# An antibody Fv against a nucleotidyltransferase domain, mutation by mutation

The target is a polymerase beta nucleotidyltransferase domain-containing protein from Cytophagales, possibly just one domain of it. Its site is mostly helical, mixing acidic and hydrophobic side chains.

Target sequence: MTTQEQNTAIINYLMPYKPTKIGVFGSVARGENTNNSDLDLLINLGTPIDLFQFMEIWDDLEVLLNTKVDLVTENALKSSNQRVQKNINQDIVFIYEK

Starting Fv: VH: QVQLQESGPGLVKPSETLSLTCTVSGFPVSRYIWHWVRQAPGKGLEWLGVIYKGGITYYNTPFTSRLTISVDTSKNQFSLKLSSVTAADTAVYYCARFLIGGELHWGQGTLVTVSS VL: EIVLTQSPDFQSVTPKEKVTITCRASQSVYANLHWYQQKPDQSPKLLIKHSTTLLSGIPSRFSGSGSGTDFTLTINSLEAEDAATYYCQQTKSSPRTFGQGTKLEIK

This is the structural model for those sequences.
Amino acid sequence: MTTQEQNTAIINYLMPYKPTKIGVFGSVARGENTNNSDLDLLINLGTPIDLFQFMEIWDDLEVLLNTKVDLVTENALKSSNQRVQKNINQDIVFIYEK
Amino acid sequence: QVQLQESGPGLVKPSETLSLTCTVSGFPVSRYIWHWVRQAPGKGLEWLGVIYKGGITYYNTPFTSRLTISVDTSKNQFSLKLSSVTAADTAVYYCARFLIGGELHWGQGTLVTVSS
Amino acid sequence: EIVLTQSPDFQSVTPKEKVTITCRASQSVYANLHWYQQKPDQSPKLLIKHSTTLLSGIPSRFSGSGSGTDFTLTINSLEAEDAATYYCQQTKSSPRTFGQGTKLEIK
Repeated sequence: MTTQEQNTAIINYLMPYKPTKIGVFGSVARGENTNNSDLDLLINLGTPIDLFQFMEIWDDLEVLLNTKVDLVTENALKSSNQRVQKNINQDIVFIYEK
Repeated sequence: QVQLQESGPGLVKPSETLSLTCTVSGFPVSRYIWHWVRQAPGKGLEWLGVIYKGGITYYNTPFTSRLTISVDTSKNQFSLKLSSVTAADTAVYYCARFLIGGELHWGQGTLVTVSS
Repeated sequence: EIVLTQSPDFQSVTPKEKVTITCRASQSVYANLHWYQQKPDQSPKLLIKHSTTLLSGIPSRFSGSGSGTDFTLTINSLEAEDAATYYCQQTKSSPRTFGQGTKLEIK
């Protein structure tokens, strides 16, 4: 699956949740990824979701993309320590912004 | 390709424990979310419960005292135990992976009859 | 628990006619409503996800609409092979729930 095919699949899958931001960070965003690298993904959704929906979206994305995904919400990022926020914000490439 | 296959006894006596196993092929059982659904003869689908990554479970309200869902990573299986069964528990039992964003995976289903 | 109520429970239908099945949720599920088809002695098959999105390989005569609490599955020009039981399912909350089903038969 190419990077463009992957991004398109992510965007299309998330659209029913009315995303406002979708970003890739970590090794994939830096171009340092290998075939076994996780995909690090940040999302912000316009539809309220609970923890069970979050885990189910995470599961769907891993199957859809046939790769391990590390899924983070914007709210979780904002609640993390400043070092984590800085590291993610330095790397992040937005594939979708509303 | 993910394949799901239910196995277990087709006949269980009232008051005993119904025990089923779902064998998963193609994916590590520990990596994903797994469901059990049943269907009494001539009736609709009834969602029983789910096991999430890390072993967190959620059971449908009527079953919270009787249902256990668990995972055996060494055999790549997940299982269902339903205690204190009655004739009302006679059904086809499906193990399932609900992939809203991708392929839908249901097992073939296995009929369990509760009868003395 | 979110209860899904389908209507009708049963319908006998002439081929080529339009069929409408409804699903009403007891509280909002937003777009987290999905439609399944089940033929006798088969596992359920997903037709429509997130209320309106038709899965690949499903004939274009199937369509879905609605959001919130009121949802509709439409079969435009029924085919004989569409004789089955249809279920709605919500994934907004646990416990996940199904509607009671709508059985379609060919007249």

Target F52, M55, E56, D59, D60, E62 and V63 form the main helical stretch, with Y13, P16, Y17 and loop residues T47 and P48 nearby. Numbering is sequential along each chain, not an antibody scheme. All structures and effects come from computational prediction rather than measurement.

## Trial 1: heavy-chain R31S + K53R

Heavy-chain R31 and K53 both formed salt bridges with target E62. Computed binding went down from the starting design. No reliable pose emerged, but losing a positive charge beside this acidic surface may have hurt.

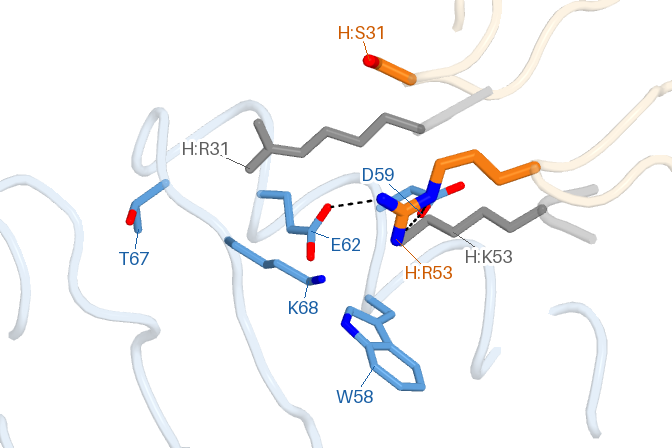
Heavy-chain R31S + K53R near target D59, E62 and K68, with old side chains gray, new ones orange and target residues blue. In every panel, a dashed line is a polar contact in that particular model; the text follows the consensus of the predictions, so the two can differ.

## Trial 2: heavy-chain Y32R + Y52V + L99I + G101P

Heavy-chain Y32 and L99 lay against target V63, Y52 covered target F52, M55 and E56, and G101 grazed the site. The combination lowered computed binding. The pose was uncertain, leaving the cause unassigned.

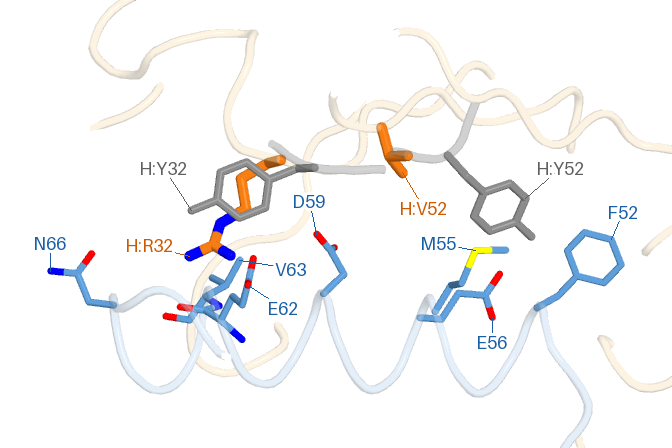
Heavy-chain Y32R + Y52V, laid onto the earlier pose, near target F52, E56 and V63.

## Trial 3: heavy-chain I100L

Heavy-chain I100 only brushed target D60. With leucine, computed binding went up, and this variant became the current lead. Its backbone hydrogen-bonded to target D60, and heavy-chain F98 gained contact with target E56. Moving the side-chain branch away from the backbone may have let the loop settle closer.

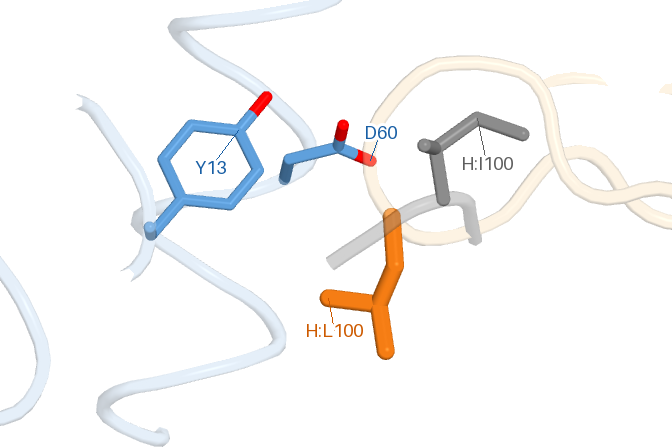
Heavy-chain I100L near target Y13 and D60.

## Trial 4: light-chain K92Q

Light-chain K92 skimmed target P48, D50 and Q53. Computed binding stayed about level, so lysine remained. Glutamine hydrogen-bonded to target Q53 and the P48 backbone, but such bonds may merely replace those made with water.

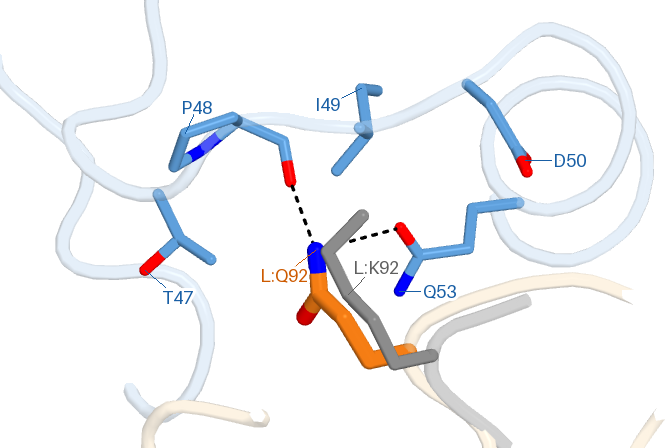
Light-chain K92Q near target P48, D50 and Q53.

## Trial 5: heavy-chain Y58N + light-chain S51A

Heavy-chain Y58 rested on target F52, while light-chain S51 had no lasting contact. Computed binding rose, and both mutations were kept. Asparagine still met target F52 and alanine added no contact, so the contacts leave the gain unexplained.

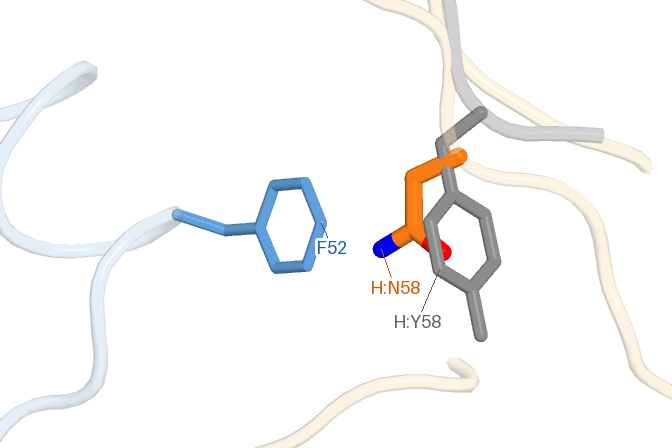
Heavy-chain Y58N beside target F52.

## Trial 6: heavy-chain R31T + Y52K + F98R + L100K

Heavy-chain Y52 and F98 contacted target E56, L100 met target D60 and L64, and R31 now had no steady partner. Computed binding fell sharply, with no dependable pose. Added positive charge apparently could not replace aromatic and hydrophobic packing, even on an acidic helix.

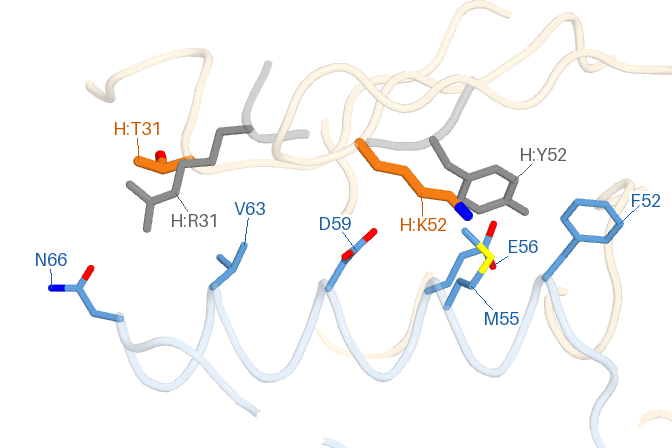
Heavy-chain Y52K + R31T near target F52, E56 and V63.

## Trial 7: heavy-chain Y52M + light-chain H50W

Heavy-chain Y52 hydrogen-bonded to target E56, and light-chain H50 leaned on target P16. Computed binding went far down. Tryptophan additionally reached target Y17, but methionine lost target E56, the pose shifted, and heavy-chain K53 lost its salt bridge to target D59. Either the missing hydroxyl or the bulkier ring could be responsible.

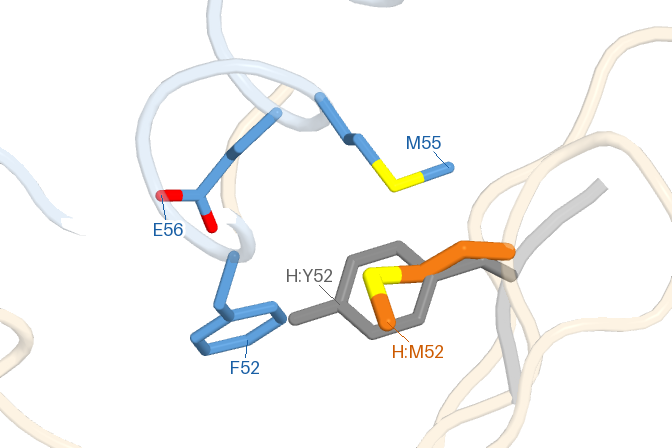
Heavy-chain Y52M near target F52, M55 and E56.

## Trial 8: heavy-chain I33F + G102A

Heavy-chain I33 sat against target E56 and D59; heavy-chain G102 had no stable contact. Computed binding went up greatly, and both mutations entered the current lead. Phenylalanine kept the same partners, alanine grazed target L64, and heavy-chain F27 and Y32 gained contacts with the helix. The pair may have reseated the loops, though neither mutation was tested alone.

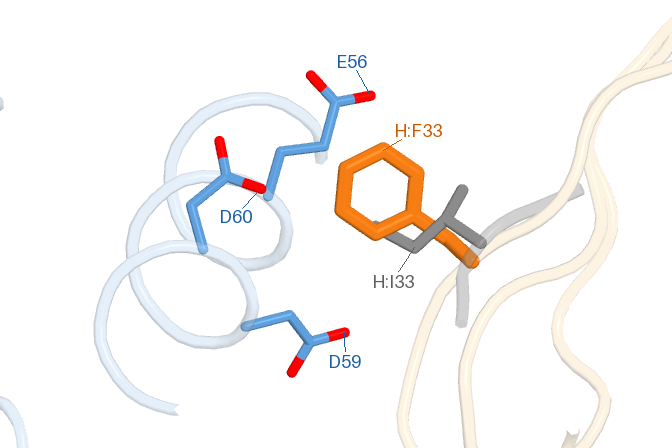
Heavy-chain I33F near target E56, D59 and D60.

## Trial 9: heavy-chain R31N

Heavy-chain R31 made only glancing contact with target V63. Replacing it sent computed binding steeply down. Asparagine brushed target D59, while heavy-chain F27 lost target V63 and heavy-chain Y32 lost target D60. In this background, arginine may have helped position its neighbours.

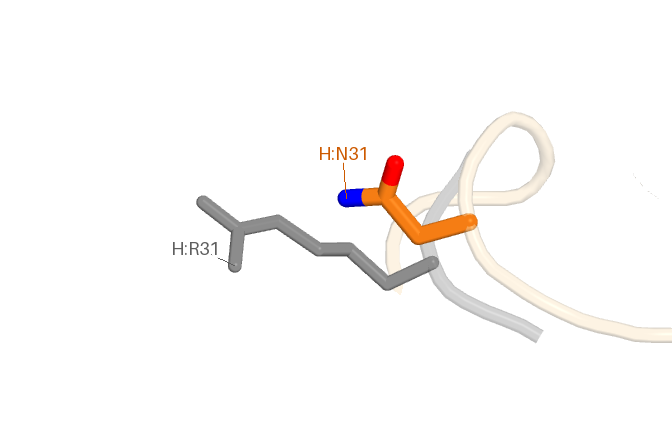
Heavy-chain R31N, with no target residue close enough to draw.

## Trial 10: heavy-chain R97K + light-chain Y30G + N32Y + K92L

Light-chain Y30 covered target T47 and P48, and light-chain N32 hydrogen-bonded to target Q53; the other two made marginal contacts. Computed binding dropped heavily. The new tyrosine and leucine reached target Y17, which perhaps could not repay losing the loop contacts and the bond to target Q53.

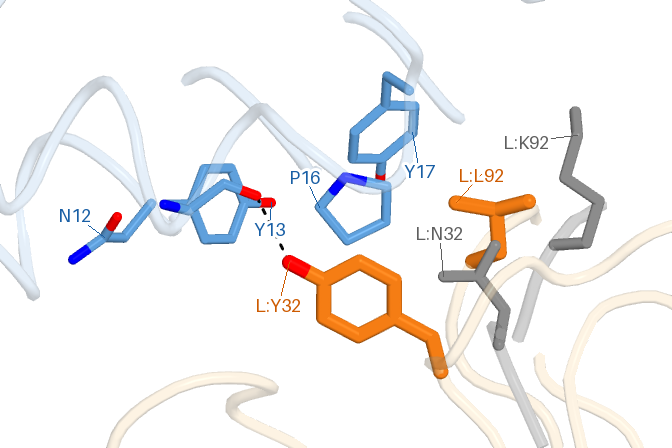
Light-chain N32Y + K92L near target Y13, P16 and Y17, with the old binder laid onto the new pose.

## Trial 11: heavy-chain R31K + Y52L

Heavy-chain R31 grazed target V63, while heavy-chain Y52 engaged target F52, M55 and E56. A large fall in computed binding followed, without a trustworthy pose. Leucine lacks tyrosine's ring and hydroxyl, a plausible cause, although position 31 was also sensitive.

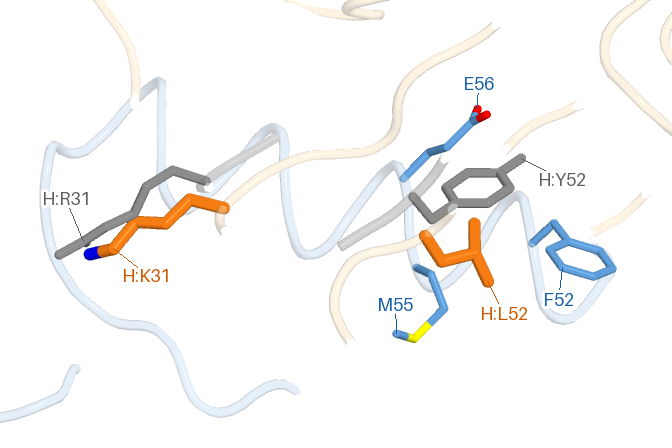
Heavy-chain Y52L + R31K, with target F52, M55 and E56.

## Trial 12: heavy-chain F33I + light-chain L55A

Heavy-chain F33 pressed on target E56 and D59; light-chain L55 had no regular partner. Computed binding went down markedly. Isoleucine retained both contacts, so the cause is unclear: a looser fit and lost internal support from leucine are both possible.

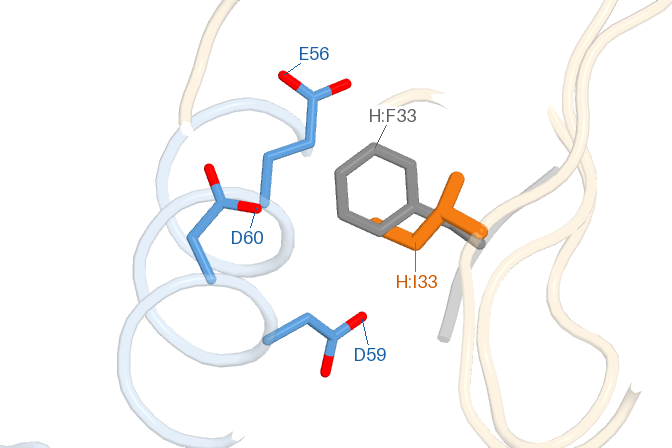
Heavy-chain F33I near target E56, D59 and D60.

## Trial 13: heavy-chain R31N + F33I

Heavy-chain R31 skimmed target V63, and heavy-chain F33 met target E56 and D59. Computed binding ended far below the current lead's. As with R31N alone, heavy-chain F27 and Y32 lost contacts, suggesting a disturbed loop that new backbone bonds to target D60 did not offset.

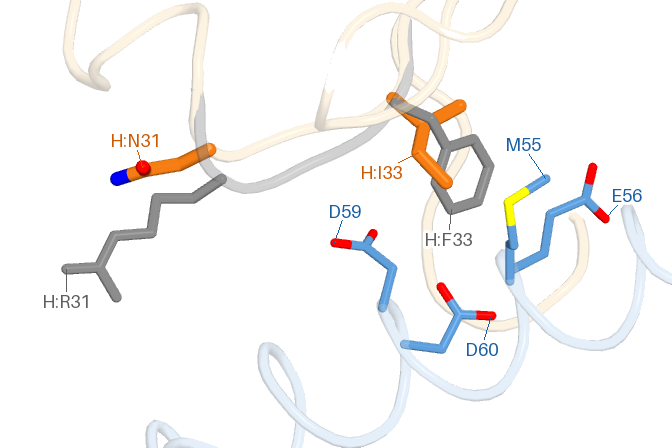
Heavy-chain F33I + R31N near target M55, E56, D59 and D60.

## Trial 14: heavy-chain F33I + E103L

Heavy-chain F33 lay on target E56 and D59, whereas heavy-chain E103 had no steady contact. Computed binding was essentially unchanged, and the current lead stood. Heavy-chain F27 and Y32 lost contacts, but heavy-chain I56, F98 and L100 gained target M55, E56 and Y13, respectively. Removing a negative charge may have compensated for losing the ring.

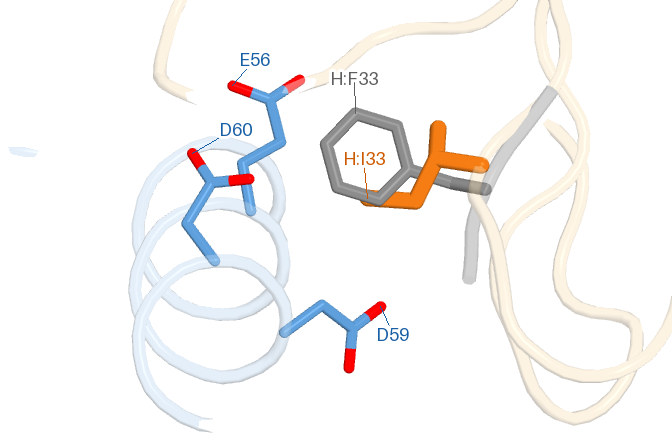
Heavy-chain F33I beside target E56, D59 and D60.

## Trial 15: heavy-chain Y32K + K53N + G101M + light-chain K92L

Heavy-chain Y32 hydrogen-bonded to target D60, and heavy-chain K53 formed salt bridges with target D59 and E62; the others touched lightly. Computed binding plunged. The pose was unresolved, though asparagine's inability to form those salt bridges is one candidate cause.

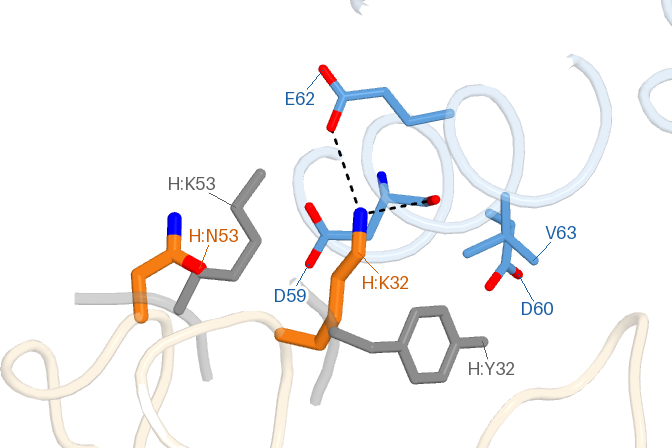
Heavy-chain Y32K + K53N near target D59, D60, E62 and V63.

## Trial 16: heavy-chain R31N + Y32A + F33I + E103L

On the heavy chain, R31 grazed target V63, Y32 covered target D59, D60 and V63, F33 met target E56 and D59, and E103 lacked a steady partner. Computed binding went up, and all four mutations were carried forward. Alanine made no lasting contact, while the three contacts gained in trial 14 reappeared. Relative to that variant, only R31N + Y32A was added, so arginine may matter less once the neighbouring tyrosine is gone.

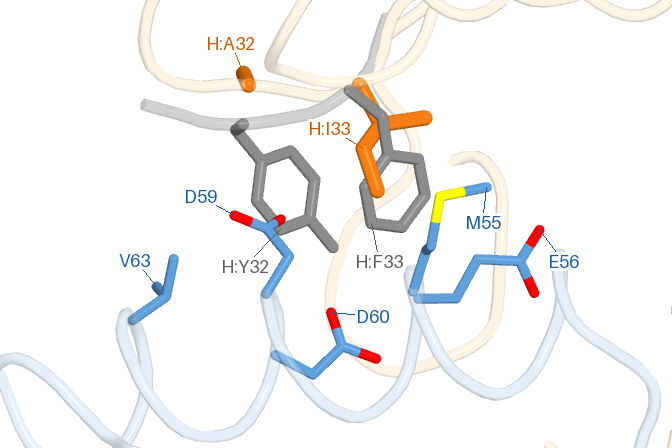
Heavy-chain F33I + Y32A near target E56, D59, D60 and V63.

## Trial 17: heavy-chain Y52N

Heavy-chain Y52 still covered target F52 and M55 and hydrogen-bonded to target E56. This single mutation brought computed binding down. Asparagine kept only target M55, probably being too short to span the patch.

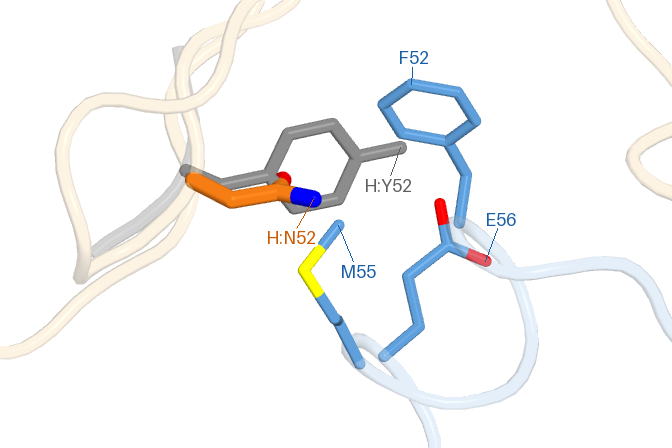
Heavy-chain Y52N near target F52, M55 and E56.

## Trial 18: heavy-chain Y52L + R97K + F98Y + light-chain T91M

Heavy-chain Y52 and F98 contacted target E56, heavy-chain R97 brushed target V63, and light-chain T91 skimmed target Q53. Computed binding went down substantially, and no convincing pose emerged. Losing the tyrosine again is a likely contributor.

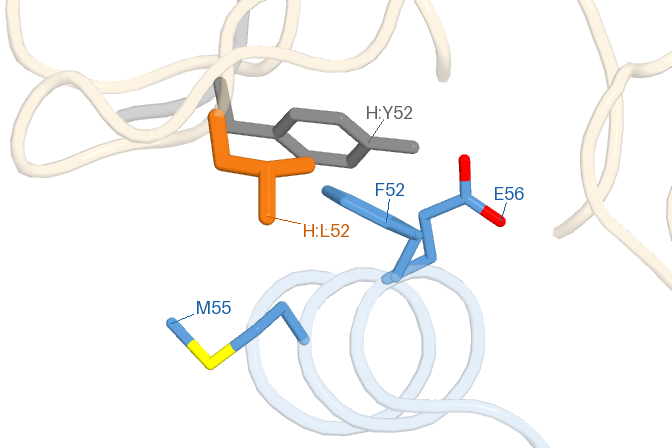
Heavy-chain Y52L near target F52, M55 and E56.

## The final design

The best design came from trial 16, with computed binding far above the start. It carried heavy-chain R31N + Y32A + Y58N + I100L + G102A + E103L and light-chain S51A; heavy-chain position 33 had returned to isoleucine.

Final Fv: VH: QVQLQESGPGLVKPSETLSLTCTVSGFPVSNAIWHWVRQAPGKGLEWLGVIYKGGITNYNTPFTSRLTISVDTSKNQFSLKLSSVTAADTAVYYCARFLLGALLHWGQGTLVTVSS VL: EIVLTQSPDFQSVTPKEKVTITCRASQSVYANLHWYQQKPDQSPKLLIKHATTLLSGIPSRFSGSGSGTDFTLTINSLEAEDAATYYCQQTKSSPRTFGQGTKLEIK

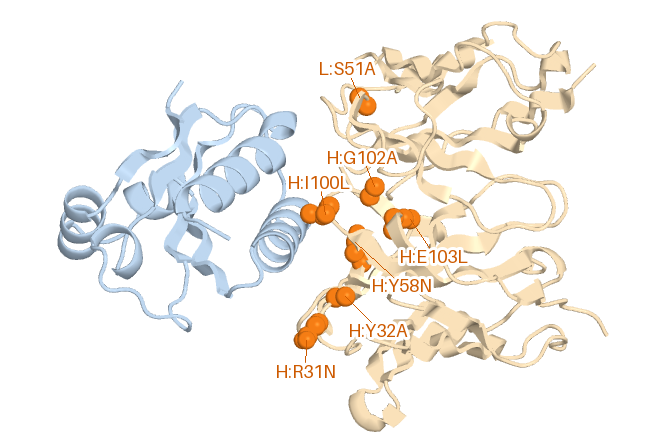
The final complex, with the target pale blue, the binder pale orange and side chains differing from the start as orange spheres.

## What this target wants

On the heavy chain, the predictions favor tyrosine at 52, spanning target F52, M55 and E56, and lysine at 53, pairing with target D59 and E62. They favor hydrophobic side chains at heavy-chain 33, 56 and 98 to 100, with leucine over isoleucine at 100 and the backbone at 100 and 101 bonding to target D60. Light-chain Y30 and H50 supply rings against target P48 and P16, light-chain N32 a hydrogen bond to target Q53, and light-chain R96 a salt bridge to target E56, though none was tested alone.

The predictions argue against replacing heavy-chain Y52, since every variant lacking it had lower computed binding, and against trading several packing residues for positive charges. Heavy-chain 31 to 33 and 103 are best chosen together, because a mutation that lowered computed binding alone also belonged to a combination that raised it.